# Sequence variants of a nanobody against a DUF3299 protein

The target, a DUF3299 domain-containing protein from Rhodobacterales: MRALPLIALALLSQPAMANPWDLITGITYKETETETSWSVEKTIPEELRAQAGEFTITGFYVPVEAQAQVTQFLLVPDPADCPFCGTNGYGPTLEVQMSRPVPDMAEATEVTVTGTLNFDESPETYRAVFLTEGALVN

The starting nanobody: EVQLVESGGGLVQPGGSLTLSCAASGSTSSINGMAWYRQAPGKKRELVAGIANNGVTYYMDSVKGRFTISRDNAKNSVYLQMNSLRAEDTAVYYCAAFNIFTYTRDYWGQGTLVTVSS

A model of the two together, with the target as the first chain:
Amino acid sequence: MRALPLIALALLSQPAMANPWDLITGITYKETETETSWSVEKTIPEELRAQAGEFTITGFYVPVEAQAQVTQFLLVPDPADCPFCGTNGYGPTLEVQMSRPVPDMAEATEVTVTGTLNFDESPETYRAVFLTEGALVN
Amino acid sequence: EVQLVESGGGLVQPGGSLTLSCAASGSTSSINGMAWYRQAPGKKRELVAGIANNGVTYYMDSVKGRFTISRDNAKNSVYLQMNSLRAEDTAVYYCAAFNIFTYTRDYWGQGTLVTVSS
């Protein structure tokens, strides 16, 4: 009688696959500004760094350029989120660079993309993560 | 180099309207987003509204339905129509230009003061 409860608890306590957006929103930013320089130090969660390489995420499409075929766009976790809200840090956005052009989509179309997760360590930008070799997943 | 020149600020009564303008000049080829920020005394600078090259816009919640951002690509200009102004909208308004993918925010105007006072 006791073994079944332990098995059920173990199943309930399986490592949850963290929502990728929870990991991305866990990135913190510290600005340093002097009379002659501006820089940003990024602290990227270890769980997100461990997902370097192949990565899959679902988000809402944010077009940037008016083009019939798109190779680069942003994803956001909520269509009401402001992709420009970076005053205290790069918002919860993900730049996606596609392996091949795709037809343009309506703003806020929900899409799932798989690709290679990269990290931007430059102190001169707020970009911390971006996806390359992106492909839409049905 | 990109230069940004804001104009249109001033003193206005609550419920009034103002139009802010920002003209960008110089090497603008990497710029694909422009925005208005504001900073009230003793507060952090906050995004008010932003616009991408394709015309997609975003607003902070407190200004939705009252403010409209627009862009004239031929003039490299961005505008902020502010209606139904409130005392809490009092701030220095800054134009910013950036690359939306990287947010390298190297370009800011000098700011234009908006005072909403009865």
């Amino acid at each position: 009688m006791r073994a079944l409860p332990l098995i059920a608890l173990a199943l309930l306590s399986q490592p949850a696959m963290a929502n990728p957006w929870d990991l991305i929103t866990g990135i913190t930013y510290k600005e340093t500004e002097t009379e002659t320089s501006w820089s940003v130090e990024k602290t990227i969660p270890e769980e997100l760094r461990a997902q370097a390489g192949e990565f899959t995420i679902t988000g809402f499409y944010v077009p940037v350029e008016a083009q019939a075929q798109v190779t680069q766009f942003l994803l956001v976790p909520d269509p009401a989120d402001c992709p420009f809200c970076g005053t205290n840090g790069y918002g919860p956005t993900l730049e996606v660079q596609m392996s091949r052009p795709v037809p343009d989509m309506a703003e806020a179309t929900e899409v799932t993309v798989t690709g290679t997760l990269n990290f931007d360590e430059s102190p001169e930008t707020y970009r911390a993560v971006f996806l390359t070799e992106g492909a839409l997943v049905n | 180099e990109v230069q940004l020149v804001e104009s249109g600020g001033g003193l206005v009564q609550p419920g009034g309207s103002l139009t802010l303008s920002c003209a960008a000049s110089g090497s603008t080829s990497s710029i694909n987003g422009m925005a208005w920020y504001r900073q009230a005394p003793g507060k952090k600078r906050e995004l008010v509204a932003g616009i991408a090259n394709n015309g997609v816009t975003y607003y902070m919640d407190s200004v939705k339905g009252r403010f409209t951002i627009s862009r004239d690509n031929a003039k490299n200009s961005v505008y902020l129509q502010m209606n139904s102004l409130r005392a809490e909208d009092t701030a220095v308004y800054y134009c910013a230009a950036f690359n939306i993918f990287t947010y390298t925010r190297d370009y800011w105007g000098q700011g234009t003061l908006v005072t909403v006072s009865s």

All structures and mutation effects were inferred from a model's predictions, not measured. Residues were numbered sequentially along each chain, not by an antibody scheme.

The site consisted mainly of target loops: Pro63 to Ala66, Asp81 to Tyr90, and Thr125 to Arg127. The nanobody's CDR2 lay against the first two, while CDR3 reached all three and nearby strands. Each variant was compared with the reference, the best design up to that point.

## 1. N32D, F98Y, F101I

Together, N32D, F98Y and F101I left predicted affinity about the same, and the starting design remained the reference. Binder Phe101 had rested against target Val64, Gln72, Phe73, Leu74 and Glu95, whereas Ile101 only grazed the surface. Asp32 lost the contact with target Val64, and Tyr98 added one with target Tyr90. The binder also shifted, so gains may have offset losses.

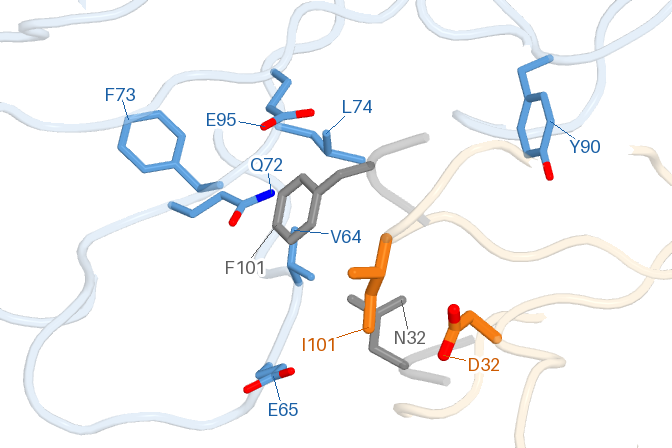
F101I and N32D near target Val64, Gln72 and Leu74, with old side chains in gray, new ones in orange and target residues in blue. Dashes in these pictures mark polar contacts in a single prediction; the discussion ignores those that don't recur across predictions.

## 2. N54S

Predicted affinity rose sharply with N54S, which became the reference. Like asparagine, serine at this CDR2 position hydrogen-bonded to the backbone of target Pro63 and Val64, but it no longer pressed on Ala66. Neighboring binder Asn53 gained a main-chain hydrogen bond with target Val64. The smaller side chain probably let the two backbones fit together more closely.

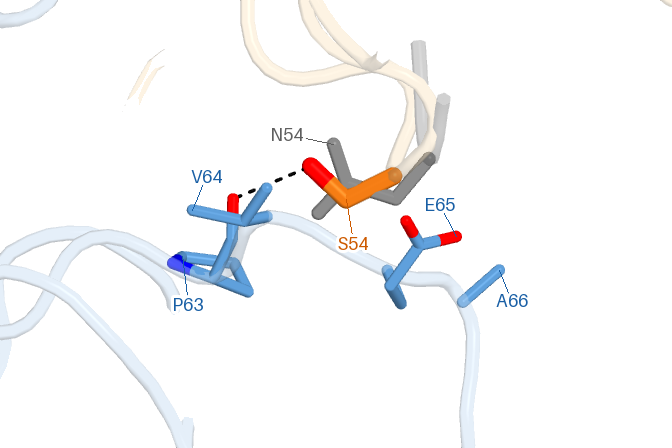
N54S beside target Pro63, Val64, Glu65 and Ala66.

## 3. N53H, S54T, Y103F

The combination of N53H, S54T and Y103F was predicted to destabilize the complex strongly and was not kept. His53 lost the hydrogen bond to target Glu65, and both mutated CDR2 residues lost their main-chain bonds to target Val64. In CDR3, Phe103 lacked the hydroxyl that had bonded to the backbone of target Pro83 and Phe84. Any of these polar losses could have contributed.

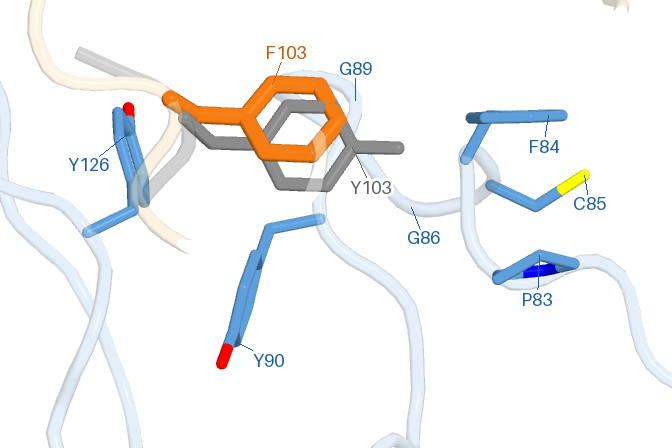
Y103F with target Pro83, Phe84, Tyr90 and Tyr126.

## 4. V56K, R105Y, D106Q

With V56K, R105Y and D106Q, predicted affinity decreased, so the reference stood. Lys56 in CDR2 formed a salt bridge with target Glu107 but gave up valine's contact with Pro63. In CDR3, Tyr105 lost arginine's packing against target Trp38, and position 106 had no lasting contact before or after. The new charge pair apparently did not make up for the other changes.

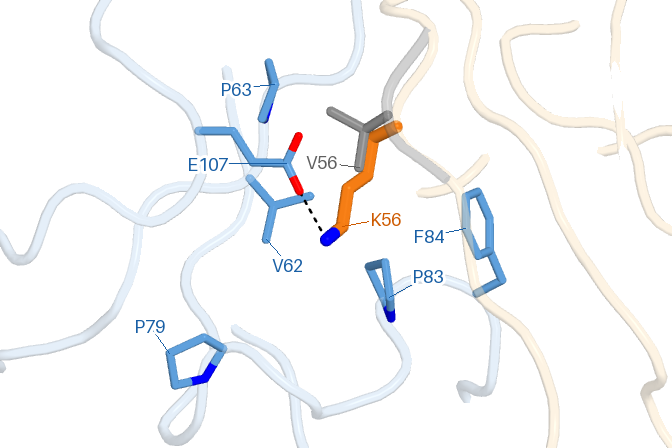
V56K near target Val62, Pro63 and Glu107.

## 5. Y103K

Y103K was predicted to stabilize the complex and was carried forward with N54S. The tyrosine had bonded to the backbone of target Pro83 and Phe84. Lysine instead lay along target Tyr90, Tyr126 and Arg127 and hydrogen-bonded to Thr93. Its chemistry plausibly suited this spot, with a flexible hydrocarbon stem to lie against aromatic rings and an amino group to reach a polar partner.

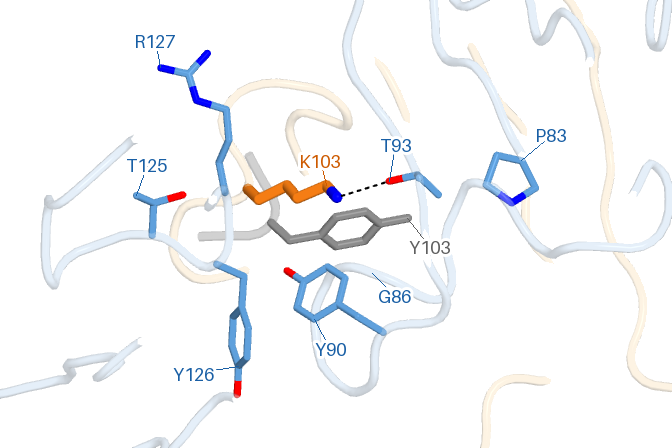
Y103K among target Tyr90, Thr93, Tyr126 and Arg127.

## 6. Y58L, F101N, K103L

A variant carrying Y58L, F101N and K103L was much less likely to bind, by the model, and was set aside. Asn101 touched only target Glu95, leaving the hydrophobic patch around Val64 and Leu74. Leu103 could not hydrogen-bond to target Thr93, while Leu58 stayed against target Cys82. The binder also moved on the site. The CDR3 losses seemed the likelier cause, although neither was isolated.

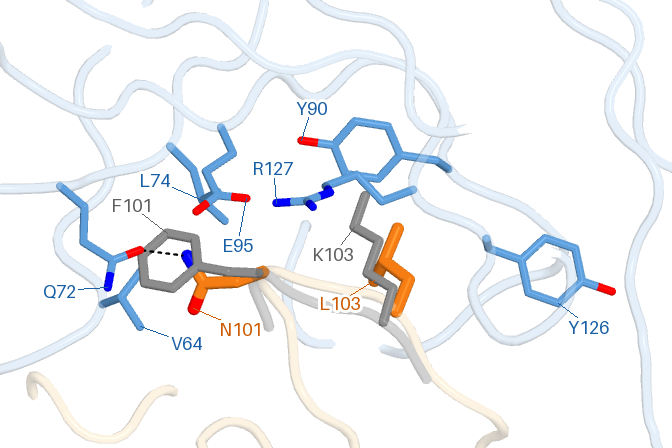
K103L and F101N with target Val64, Leu74, Tyr90, Glu95 and Tyr126.

## 7. I51F, Y58W, T102F

Predicted affinity fell when I51F, Y58W and T102F were combined, and none was retained. Position 51 only brushed target Phe84 in either form, and Trp58 gained a hydrogen bond to the backbone of target Ala80. Phe102 settled against target Arg127 while binder Lys103 lost that contact, and both lost backbone bonds to target Thr125. The bulky ring at 102 may have disturbed its neighbor.

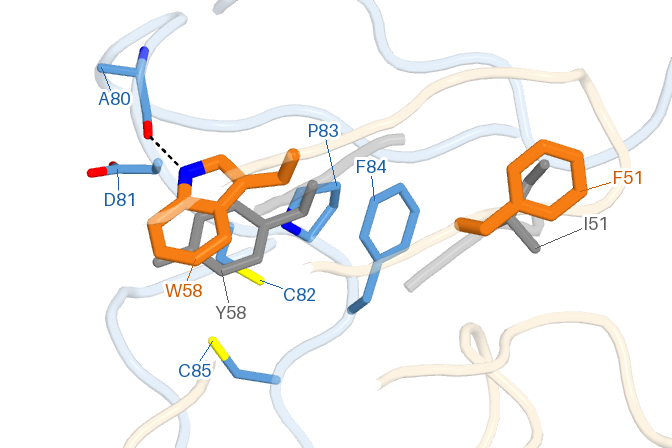
Y58W and I51F near target Ala80, Cys82 and Phe84.

## 8. T104N

T104N made no appreciable difference to predicted affinity, and the reference was unchanged. Threonine and asparagine both made only glancing contact with target Trp38, Glu124 and Thr125. Binder Thr102 and Lys103 lost their backbone hydrogen bonds to target Thr125, which suggested that those bonds contributed little.

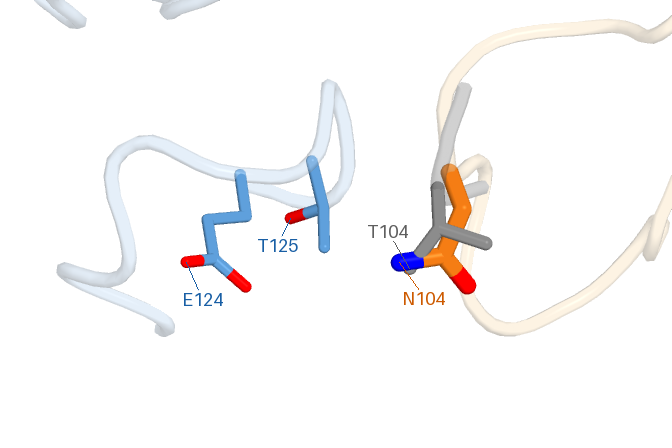
T104N beside target Glu124 and Thr125.

## 9. I100R

Predicted affinity held about level with I100R, which was not adopted. Isoleucine at this CDR3 position had contacted target Val64, Leu74 and Phe84. Arginine kept only Phe84 but added a hydrogen bond to its backbone, possibly compensating for the lost hydrophobic packing.

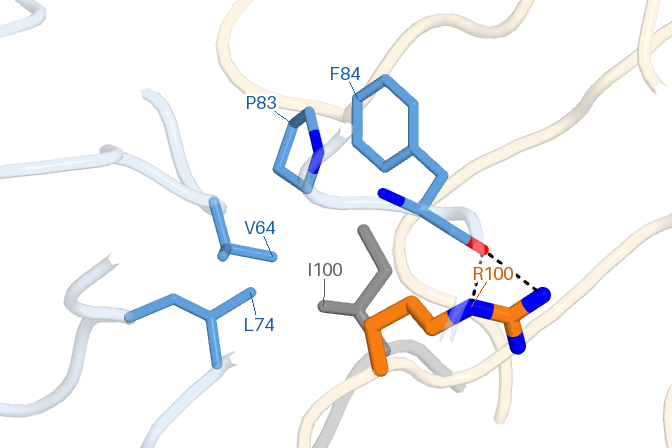
I100R with target Val64, Leu74, Pro83 and Phe84.

## 10. Y58T

The Y58T variant was about as likely to bind as the reference, by the model, and did not replace it. Tyrosine had lain against target Cys82 and Cys85, whereas threonine met Cys82 and Phe84. An aromatic ring therefore appeared unnecessary at this CDR2 position.

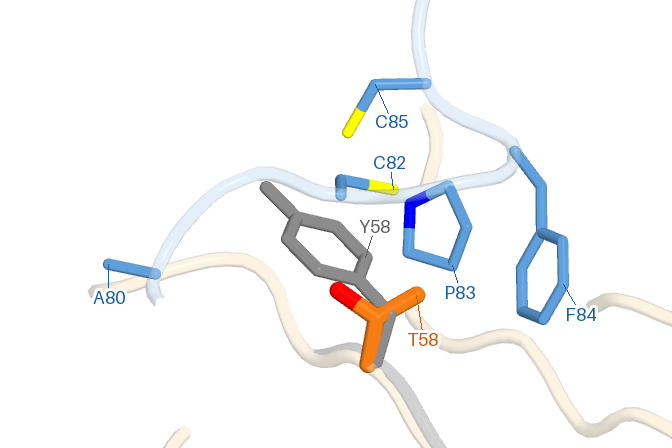
Y58T near target Cys82, Phe84 and Cys85.

## 11. K103V

K103V decreased predicted affinity, so lysine stayed. Valine preserved the packing and main-chain bond with target Tyr126 but no longer reached Tyr90, Thr93 or Arg127. As a lone mutation, it supported the inference that position 103 benefited from a long, flexible side chain with a polar tip.

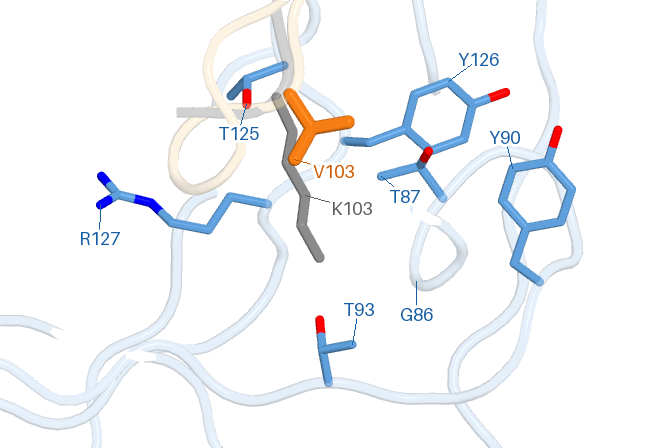
K103V with target Tyr90, Thr93, Tyr126 and Arg127.

## 12. S30G, A52L, D106P

With S30G, A52L and D106P, predicted affinity increased, and all three entered the reference. Leu52 placed a larger hydrophobic group against target Phe84, which binder Ala35 now also touched. Pro106 met target Tyr90, where aspartate had made no stable contact, and may also have stiffened CDR3. Position 30 in CDR1 remained off the interface. Better nonpolar packing was a plausible cause, but no single mutation could be credited.

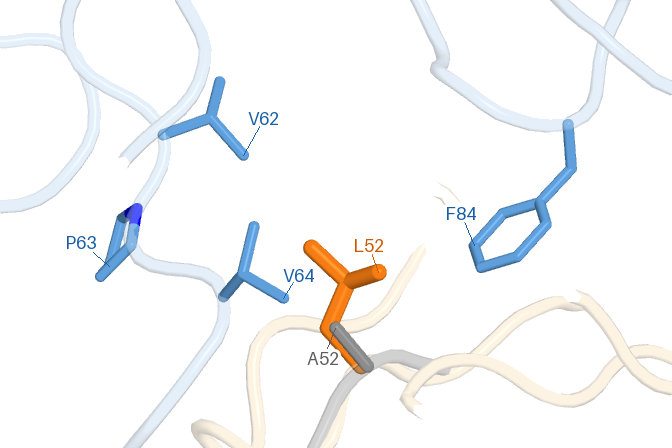
A52L near target Val62, Pro63, Val64 and Phe84.

## 13. Y58W

On its own, Y58W was predicted to be roughly neutral and was not kept. Tryptophan retained the contacts with target Cys82, Pro83 and Phe84, reached Val62 and hydrogen-bonded to the backbone of Asp81. These additions brought no evident benefit. The result also pointed to I51F or T102F as the liability in variant 7, although the reference had since changed.

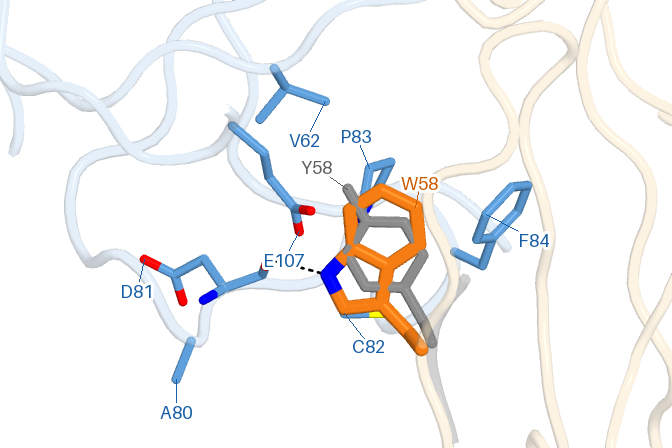
Y58W with target Val62, Asp81, Cys82, Pro83 and Phe84.

## 14. K103R

After K103R, predicted affinity was essentially unchanged, and the reference kept lysine. Both side chains lay against target Tyr90, Tyr126 and Arg127 and hydrogen-bonded to Thr93 and the backbone of Gly91. Either long, positively charged residue seemed able to fill this role.

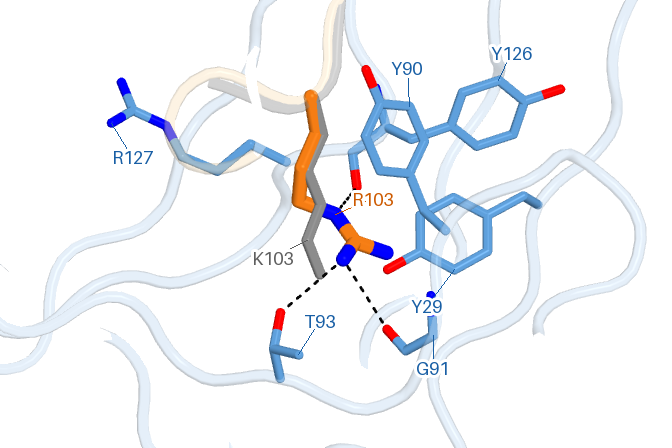
K103R among target Tyr90, Gly91, Thr93, Tyr126 and Arg127.

## 15. A35L, S54I, I100V

A35L, S54I and I100V were jointly predicted to destabilize the complex and were dropped. Ile54 lost serine's hydrogen bond to target Pro63 and pressed on Ala66, while binder Asn53 lost its main-chain bond to target Val64. Val100 no longer reached target Pro83 or Tyr90. Leu35 still touched target Phe84, but binder Tyr37 lost its hydrogen bond to that residue and Leu47 its packing. The result fitted a preference for serine at 54 without isolating it.

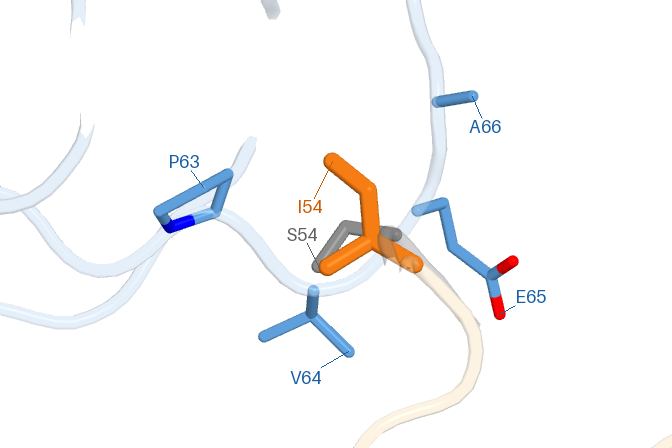
S54I beside target Pro63, Val64, Glu65 and Ala66.

## 16. Y58R

Y58R left predicted affinity near that of the reference, which was retained. Arginine kept the packing against target Cys82, Pro83 and Phe84, bonded to the backbone of Pro79 and Asp81, and formed a salt bridge with Glu107. Losses elsewhere, including the contact of binder Ala35 with target Phe84, may have canceled these gains, as may the cost of removing water from charged groups.

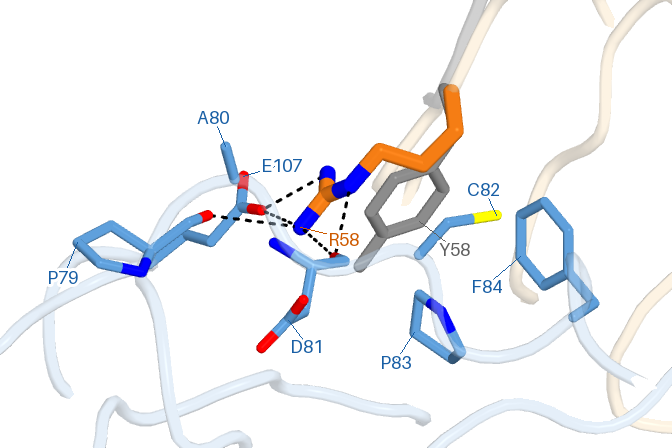
Y58R near target Pro79, Asp81, Phe84 and Glu107.

## 17. I100L

By the model, I100L made binding neither clearly more nor less likely, and isoleucine was kept. Leucine held the contacts with target Pro83, Phe84 and Tyr90 but lost Val64 and Leu74. As with arginine, the latter contacts appeared dispensable at this position.

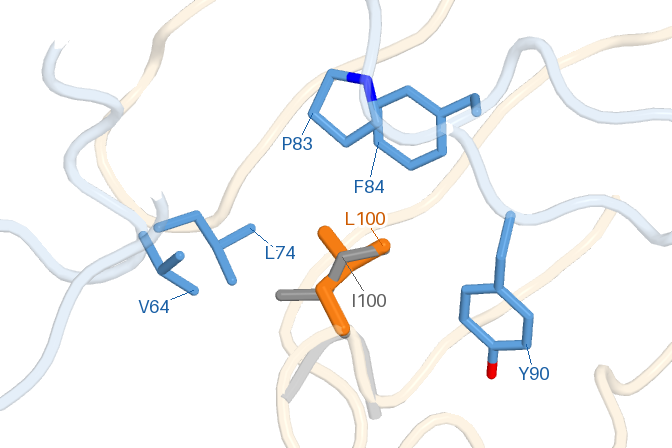
I100L with target Val64, Leu74, Pro83, Phe84 and Tyr90.

## The best design and the target's preferences

The best design was variant 12: EVQLVESGGGLVQPGGSLTLSCAASGSTSGINGMAWYRQAPGKKRELVAGILNSGVTYYMDSVKGRFTISRDNAKNSVYLQMNSLRAEDTAVYYCAAFNIFTKTRPYWGQGTLVTVSS

It differed from the start by S30G, A52L, N54S, Y103K and D106P. Its predicted affinity was far higher, and its interface was modelled with confidence.

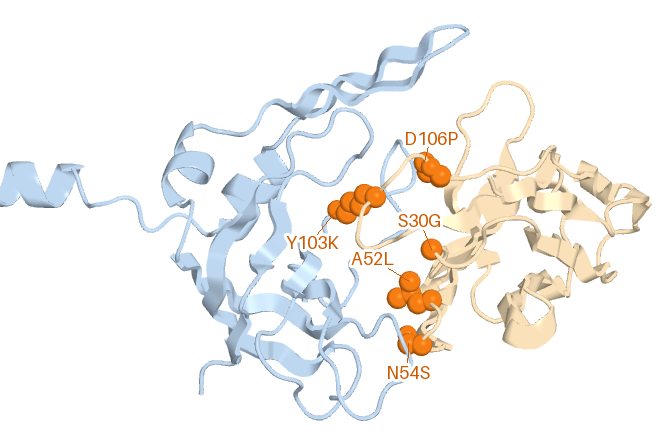
The whole final complex, with the target in pale blue, the binder in pale orange and side chains that differ from the start as orange spheres.

The predictions most clearly favored particular side chains at two binder positions. At 54, they favored a small, hydrogen-bonding serine, which together with Asn53 paired with the target's Pro63 to Glu65 segment. At 103, they favored lysine or arginine, long enough to run past target Tyr90 and Tyr126 and bond to Thr93.

The favored design also surrounded target Phe84 with hydrophobic side chains, including binder Leu47, Leu52, Phe98 and Ile100, and set Pro106 against target Tyr90. Position 58 tolerated threonine, tryptophan or arginine, and position 100 leucine or arginine, without predicted gain. Binder Phe101 covered the patch around target Leu74, but its importance remained uncertain because one variant lacking it fared about as well.

The predictions argued against asparagine at 54 and a short nonpolar residue at 103, where tyrosine also trailed lysine. Less certainly, since these came only in combinations, they disfavored branched residues at 54, histidine at 53, asparagine at 101 and bulky rings at 51 or 102.